Reading the edits to a two-helix minibinder

The starting design is a 65-residue minibinder whose two helices, joined by a loop, both lie against the target, a NO VEIN C-terminal domain-containing protein from Hyphomicrobiales. All structures and changes in binding described here are computed, and no experiment has checked them.

Target sequence: MLYGTLEYAYAQPFADSLVRALDFRAWVIGQTKFSALAGTARLLHEEMRARRSRGAATWWRSHFTERCRCEGCRGQETDVLAVFEAENGARFALHVEVKGPTDRFPARRDQAANYGIRASCWAKSAPKAVVPHGDAATMLLCSASKLAEYATHLPKFGSVITFEAIAGRWPDATAPGVMNLRDASIP

Starting design: SVKKQIKDVKEGLAIARSKAIKTRKEKKKAGPSPGSGELEAEINQLKRLIILLIKALPKAIKKMQ

Modelled complex:
């Protein structure tokens, strides 16, 4: 199937590869505060899909914010949400922001800080459509060519990974042509 | 502009380094406890971020090091 819409181009290969590739999944978790759990954690994508409405396209995409009293949590979407279960039964989530090569951070709200607020809020009390979990981390996935532009936002995420760090070992986890865009683009 | 990107990288580095200092102080106060593993992981992520930001700087700034 051709993923021809811009909204899927960068997030879907990442999310699909979390399902398909155990070594990629372990590497991604290893980039977070949950690194000790990376080798044994399992992705709860089937349970995540089952909790979502019939109309939802995927287990991971664009979890809509339910009403929440937390400043910064309201109105915040998560590009990719992934809930894992550790070997001891403890559950944790990754809230991943995926920035394509032309994306910007909003001027009028602190999206980067809001990811942390939302992650903490949902770890205490997840929305009905979200698999309950006791802890969470935030992550930014972006092009290395954008790191300078994003520099003041980067420390607000728990971890930062780049398409370039992924593409050599897991080319299917990145959008086709992300390396060509980097080679051809002049940021 | 290049000047703006250099300014933003310097600011991002300052934020990351300040967070790393605070986290090391918290880890030191906490001692060997369940929370110190998370603090160590946060320190490691901040170190990785600092490396990424240094690599993102224009070549001219690297020569000043």

The binder's first helix follows the target's helical stretch from Ala148 to Pro155, and its Lys19 hydrogen-bonds to the backbone of target Pro155. On the second helix, Leu49, Leu52 and Leu53 cover a nonpolar patch made of target Leu147, Ala151, Leu154, Pro155 and Val160. Binder Gln45 bonds to the backbone of target Gln31, while binder Glu38 pairs with target Lys33 but lies near the like-charged target Asp135. Each candidate is compared with the parent sequence, the best design so far. All edits are in the binder.

Problem: How does Q5N+A16I+L52A compare with the starting design?

Solution: It is far inferior by the score. Asn5 and Ile16 keep their first-helix contacts with target Ala148 and Pro155, but Ala52 cannot reach target Leu147 and Val160 as leucine does. Binder Val9 also loses target Ala151, and Gln45 loses its hydrogen bond. Uncovering the nonpolar patch is a plausible cost, though no edit is tested alone.

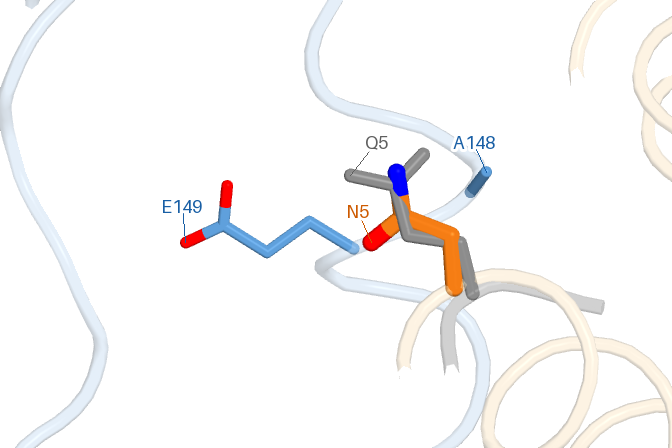
Q5N near target Ala148 and Glu149, with the old side chain gray, the new one orange and target residues blue. In every panel, a dashed line is a polar contact in that particular model; a bond that most other predictions lack is treated as absent in the text.

Problem: What follows from V9H+K19W+R48S?

Solution: Predicted binding is much weaker, and no reliable pose emerges. In the parent sequence, Val9 fits against target Ala148 and Ala151, Lys19 bonds to the target backbone, and Arg48 only grazes target Gly30 and Gln31. Histidine may be too bulky and polar for the alanine surface, and tryptophan lacks lysine's flexible reach.

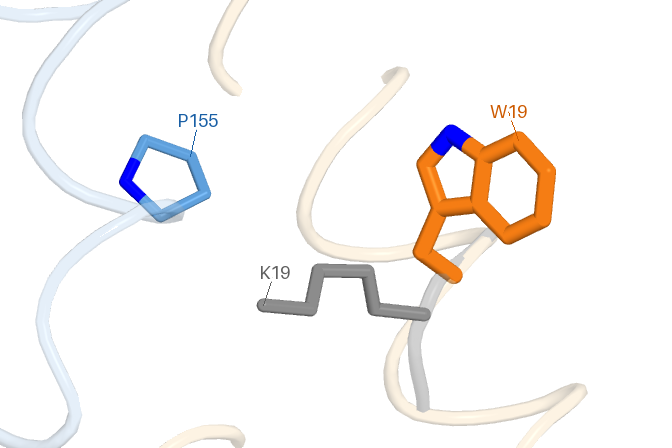
K19W near target Pro155, with the candidate laid onto the earlier pose.

Problem: What does R17K+I21A+A60V do?

Solution: This candidate is superior by the score and becomes the parent sequence. Positions 17 and 21 make no lasting target contact before or after, and Val60 merely brushes target Ala148. Binder Gln5 and Asp8 gain contacts with target Glu149 and Thr152, respectively. The first helix may settle better, but the contacts do not show which edit is responsible.

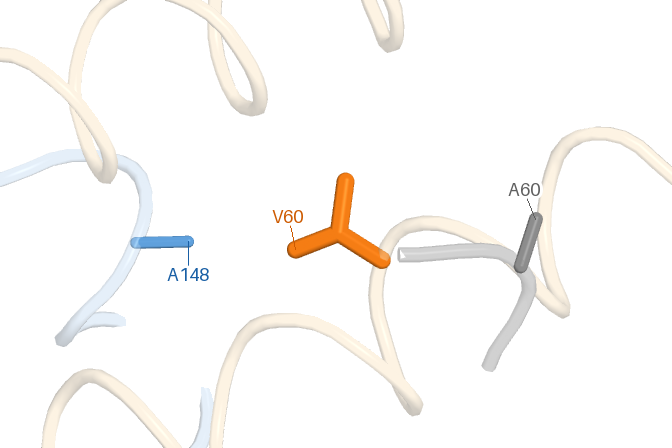
A60V near target Ala148, with the old binder laid onto the new pose.

Problem: How does E11K+E38K+L52R fare?

Solution: It is predicted to bind much more weakly. Lys11 still touches target Thr152, and Lys38 forms a salt bridge with target Asp135. Arg52 trades leucine's contact with target Leu147 for a hydrogen bond to the backbone of target Val160, while binder Gln5 and Asp8 lose their contacts. A charge on the nonpolar patch may cost more than the new bonds return.

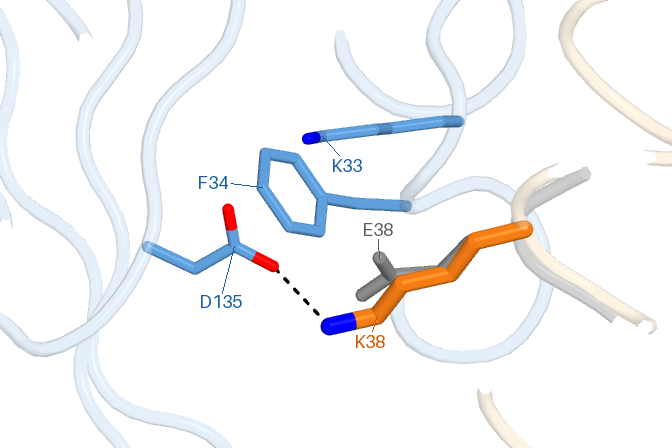
E38K beside target Lys33, Phe34 and Asp135.

Problem: What happens with E38K alone?

Solution: Tighter binding is predicted, and the edit is carried forward. Lysine keeps the contact with target Lys33, adds target Phe34, and replaces the repulsion from target Asp135 with a salt bridge, which probably explains the gain. The previous candidate's loss therefore points to E11K, L52R or the combination.

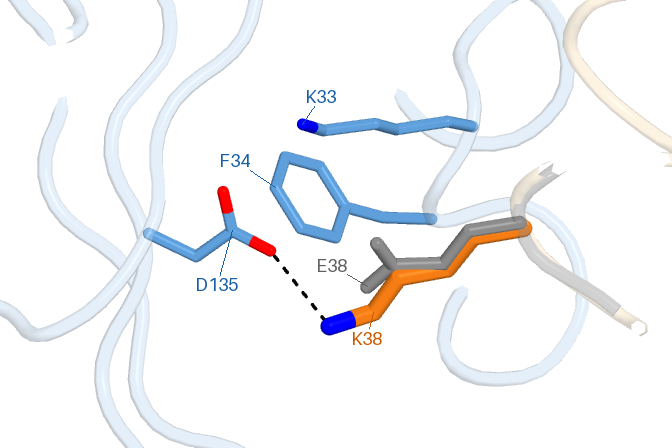
E38K with target Lys33, Phe34 and Asp135.

Problem: Where does E11Q+L49A+L52K stand?

Solution: It is far inferior by the score, with no dependable pose. In the parent sequence, Glu11 touches target Thr152, Leu49 covers target Leu154 and Pro155, and Leu52 meets target Leu147. Shrinking one leucine and replacing the other with a charge probably dismantles the hydrophobic core of the interface.

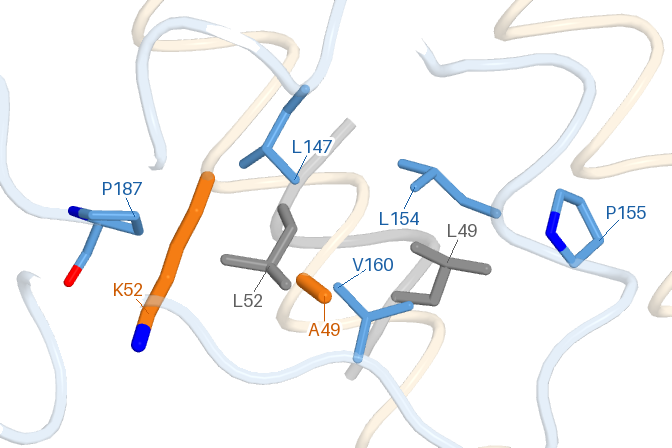
L49A+L52K near target Leu147, Leu154, Pro155 and Val160, with the candidate laid onto the earlier pose.

Problem: What is the effect of K38Q+E42Q+Q45V?

Solution: Predicted binding weakens sharply. The binder shifts, and Gln38, without the salt bridge to target Asp135, bonds to the backbone of target Thr32. Gln42 leaves target Lys33 for the backbone of target Leu154 and Phe157, and Val45 moves from target Gln31 and Ser159 to Ile186. The new hydrogen bonds apparently do not compensate for the lost arrangement.

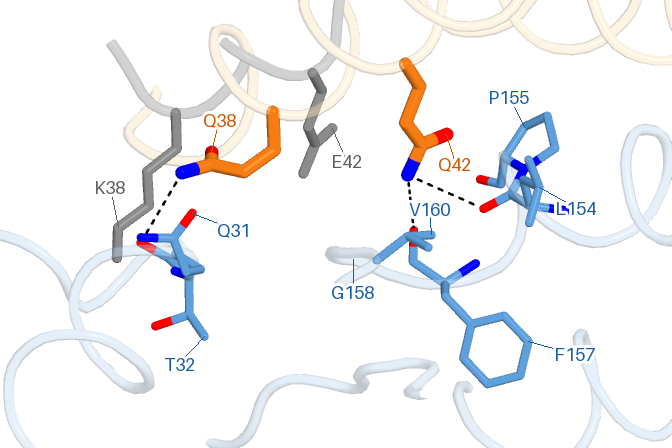
K38Q+E42Q near target Gln31, Thr32, Leu154 and Phe157, with the old binder laid onto the new pose.

Problem: How does K19E compare?

Solution: The candidate is far inferior by the score and cannot be placed with confidence. Lys19 donates a hydrogen bond to the backbone carbonyl of target Pro155, whereas glutamate offers no donor and brings negative charge toward that oxygen. This single edit suggests that Lys19 is an anchor, which also fits the earlier result involving K19W.

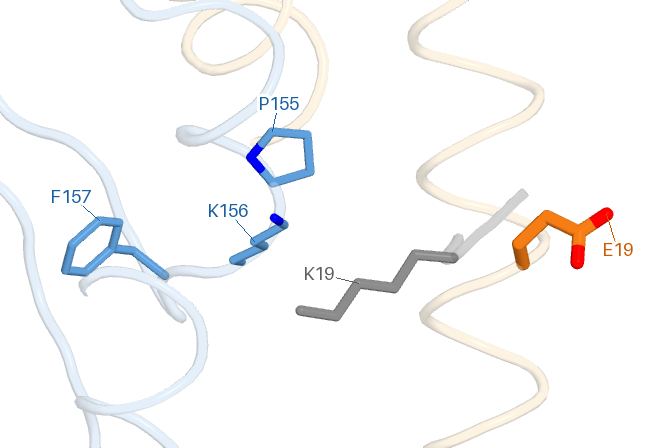
K19E near target Pro155, Lys156 and Phe157, with the candidate laid onto the earlier pose.

Problem: What does K59E do?

Solution: Predicted binding is essentially unchanged, so the parent sequence stays. Neither residue at this second-helix position holds a contact with the target, which probably explains why reversing the charge matters so little.

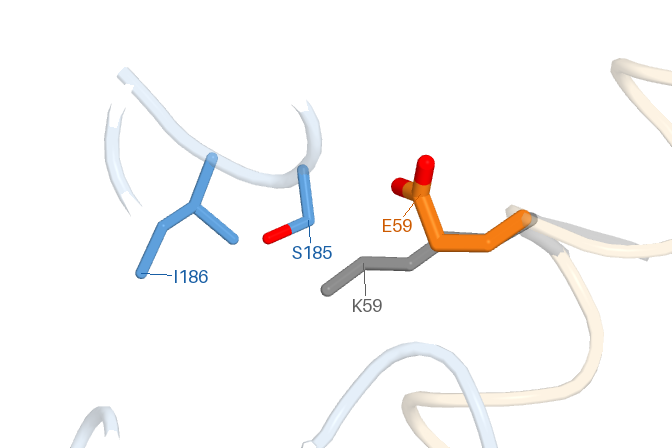
K59E with target Ser185 and Ile186.

Problem: What comes of P32D+L52M+P58A?

Solution: It is predicted to bind more tightly and becomes the parent sequence. Met52 preserves the nonpolar contact with target Leu147, and binder Arg48 gains a hydrogen bond to target Gln31. Binder positions 32, in the loop, and 58, in the second helix, stay out of contact. Methionine's flexibility or the removal of a helix-straining proline could help, but their shares cannot be separated.

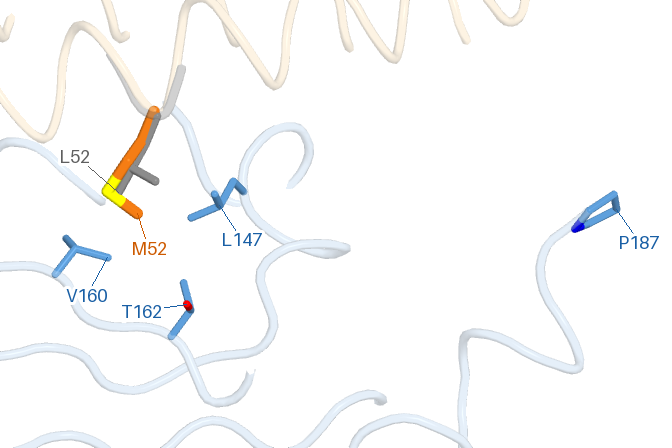
L52M near target Leu147, Val160 and Thr162.

Problem: How does I15T+Q45S+I51A fare?

Solution: By the score it is about level, and the parent sequence is retained. Thr15 keeps isoleucine's contact with target Pro155, and position 51 remains off the interface. Ser45 exchanges glutamine's packing against target Gln31 and Ser159 for a bond to the Gln31 backbone. Binder Arg48 and Leu49 add contacts, perhaps offsetting the smaller side chains.

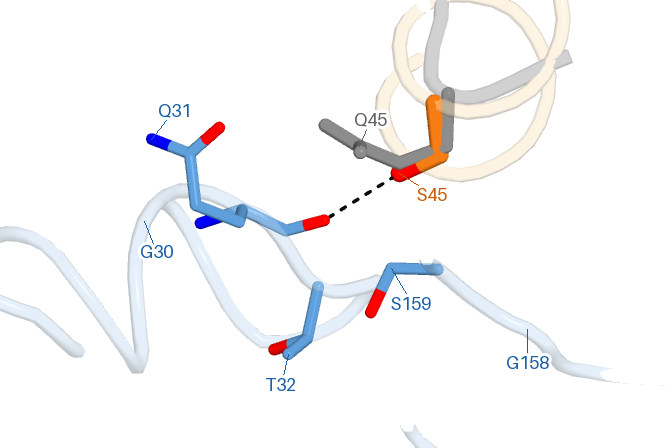
Q45S near target Gln31, Thr32 and Ser159.

Problem: What is the effect of K38R?

Solution: No clear change in binding is predicted, and lysine stays. Arginine reproduces the contacts with target Lys33 and Phe34 and the salt bridge with target Asp135. Either long, positive side chain seems to suit this site.

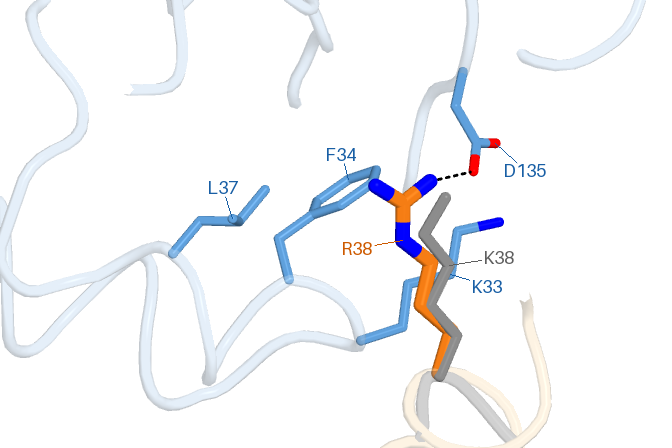
K38R beside target Lys33, Phe34 and Asp135.

Problem: Where does A16Y+E42Q+Q45T stand?

Solution: It is inferior by the score. Tyr16 keeps alanine's contact with target Pro155 and adds packing and a backbone hydrogen bond at target Leu154. Gln42 stays against target Lys33, and Thr45 touches target Ser159 and bonds to the backbone of target Gln31. However, binder Leu49 loses target Leu154 and Pro155, and Glu11 loses target Thr152. The large tyrosine may displace useful packing.

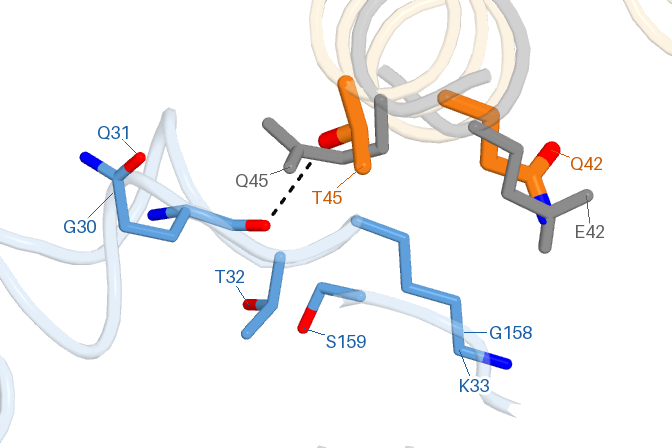
Q45T+E42Q near target Gln31, Lys33 and Ser159.

Problem: What follows from K29A+Q45I+R48N?

Solution: Predicted binding holds roughly steady, and the edits are not kept. Position 29 makes no target contact either way. Ile45 retains target Gln31 and Ser159 and adds Thr32, while the shorter Asn48 loses arginine's hydrogen bond to target Gln31. These changes may cancel, or neither may matter much.

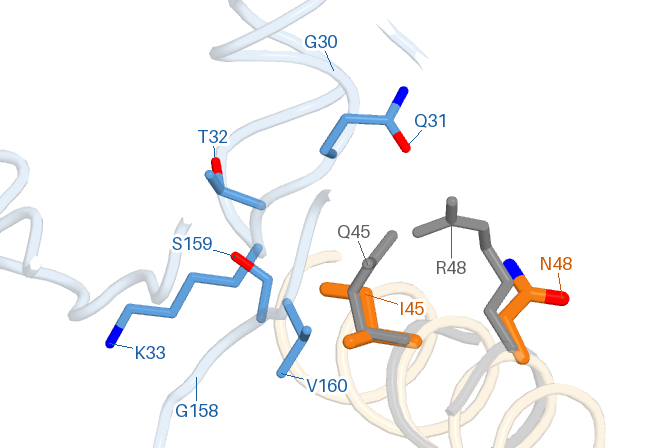
Q45I+R48N near target Gln31, Thr32 and Ser159.

Problem: How does K38I+A41F+Q45M compare?

Solution: It is predicted to bind more weakly. Ile38 gives up target Phe34 and the salt bridge with target Asp135, and only skims target Lys33. Phe41 extends alanine's contact with that lysine to target Gln31 and Thr32, but Met45 sits more loosely than glutamine. Added nonpolar bulk seems a poor substitute for the charge pair.

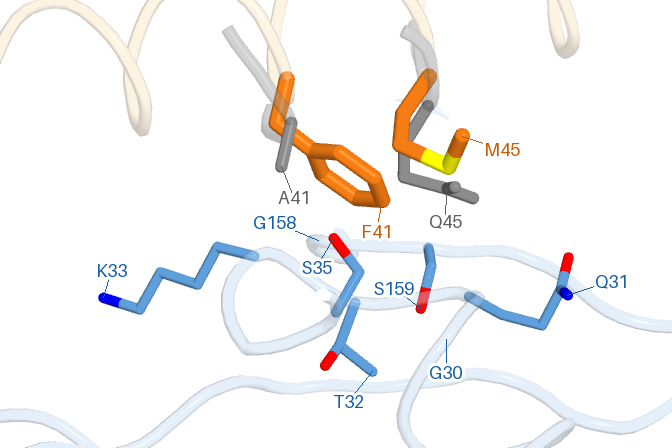
A41F+Q45M near target Gln31, Thr32, Lys33 and Ser159.

The best design overall carries R17K+I21A+P32D+E38K+L52M+P58A+A60V. It has a confidently modelled interface and is predicted to bind much more tightly than the starting design.

Final design: SVKKQIKDVKEGLAIAKSKAAKTRKEKKKAGDSPGSGKLEAEINQLKRLIIMLIKALAKVIKKMQ

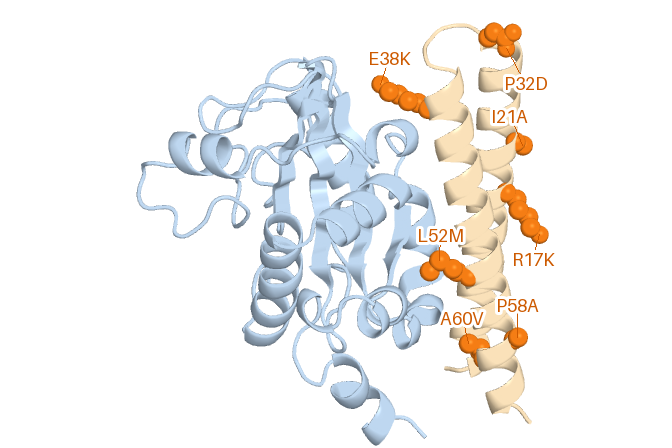
The final complex, with the target pale blue, the binder pale orange and side chains that differ from the start as orange spheres.

For this target, the predictions favor a positive side chain, lysine or arginine, at binder position 38 facing target Asp135, and lysine at 19 bonding to the backbone of target Pro155. Single edits support both choices. Evidence from combined edits favors substantial nonpolar side chains over the target's Leu147 to Pro155 patch, with leucine at binder position 49 and methionine or leucine at 52. Leu53 also sits there but is never varied. Compact residues at binder positions 9, 16 and 41 appear suitable, and positions 15, 45, 48 and 59 allow some latitude. The predictions argue against an acidic residue at 19 or 38, and less directly against an uncharged residue at 38, a charge at 52, or alanine at 49 or 52, even when new hydrogen bonds appear in exchange.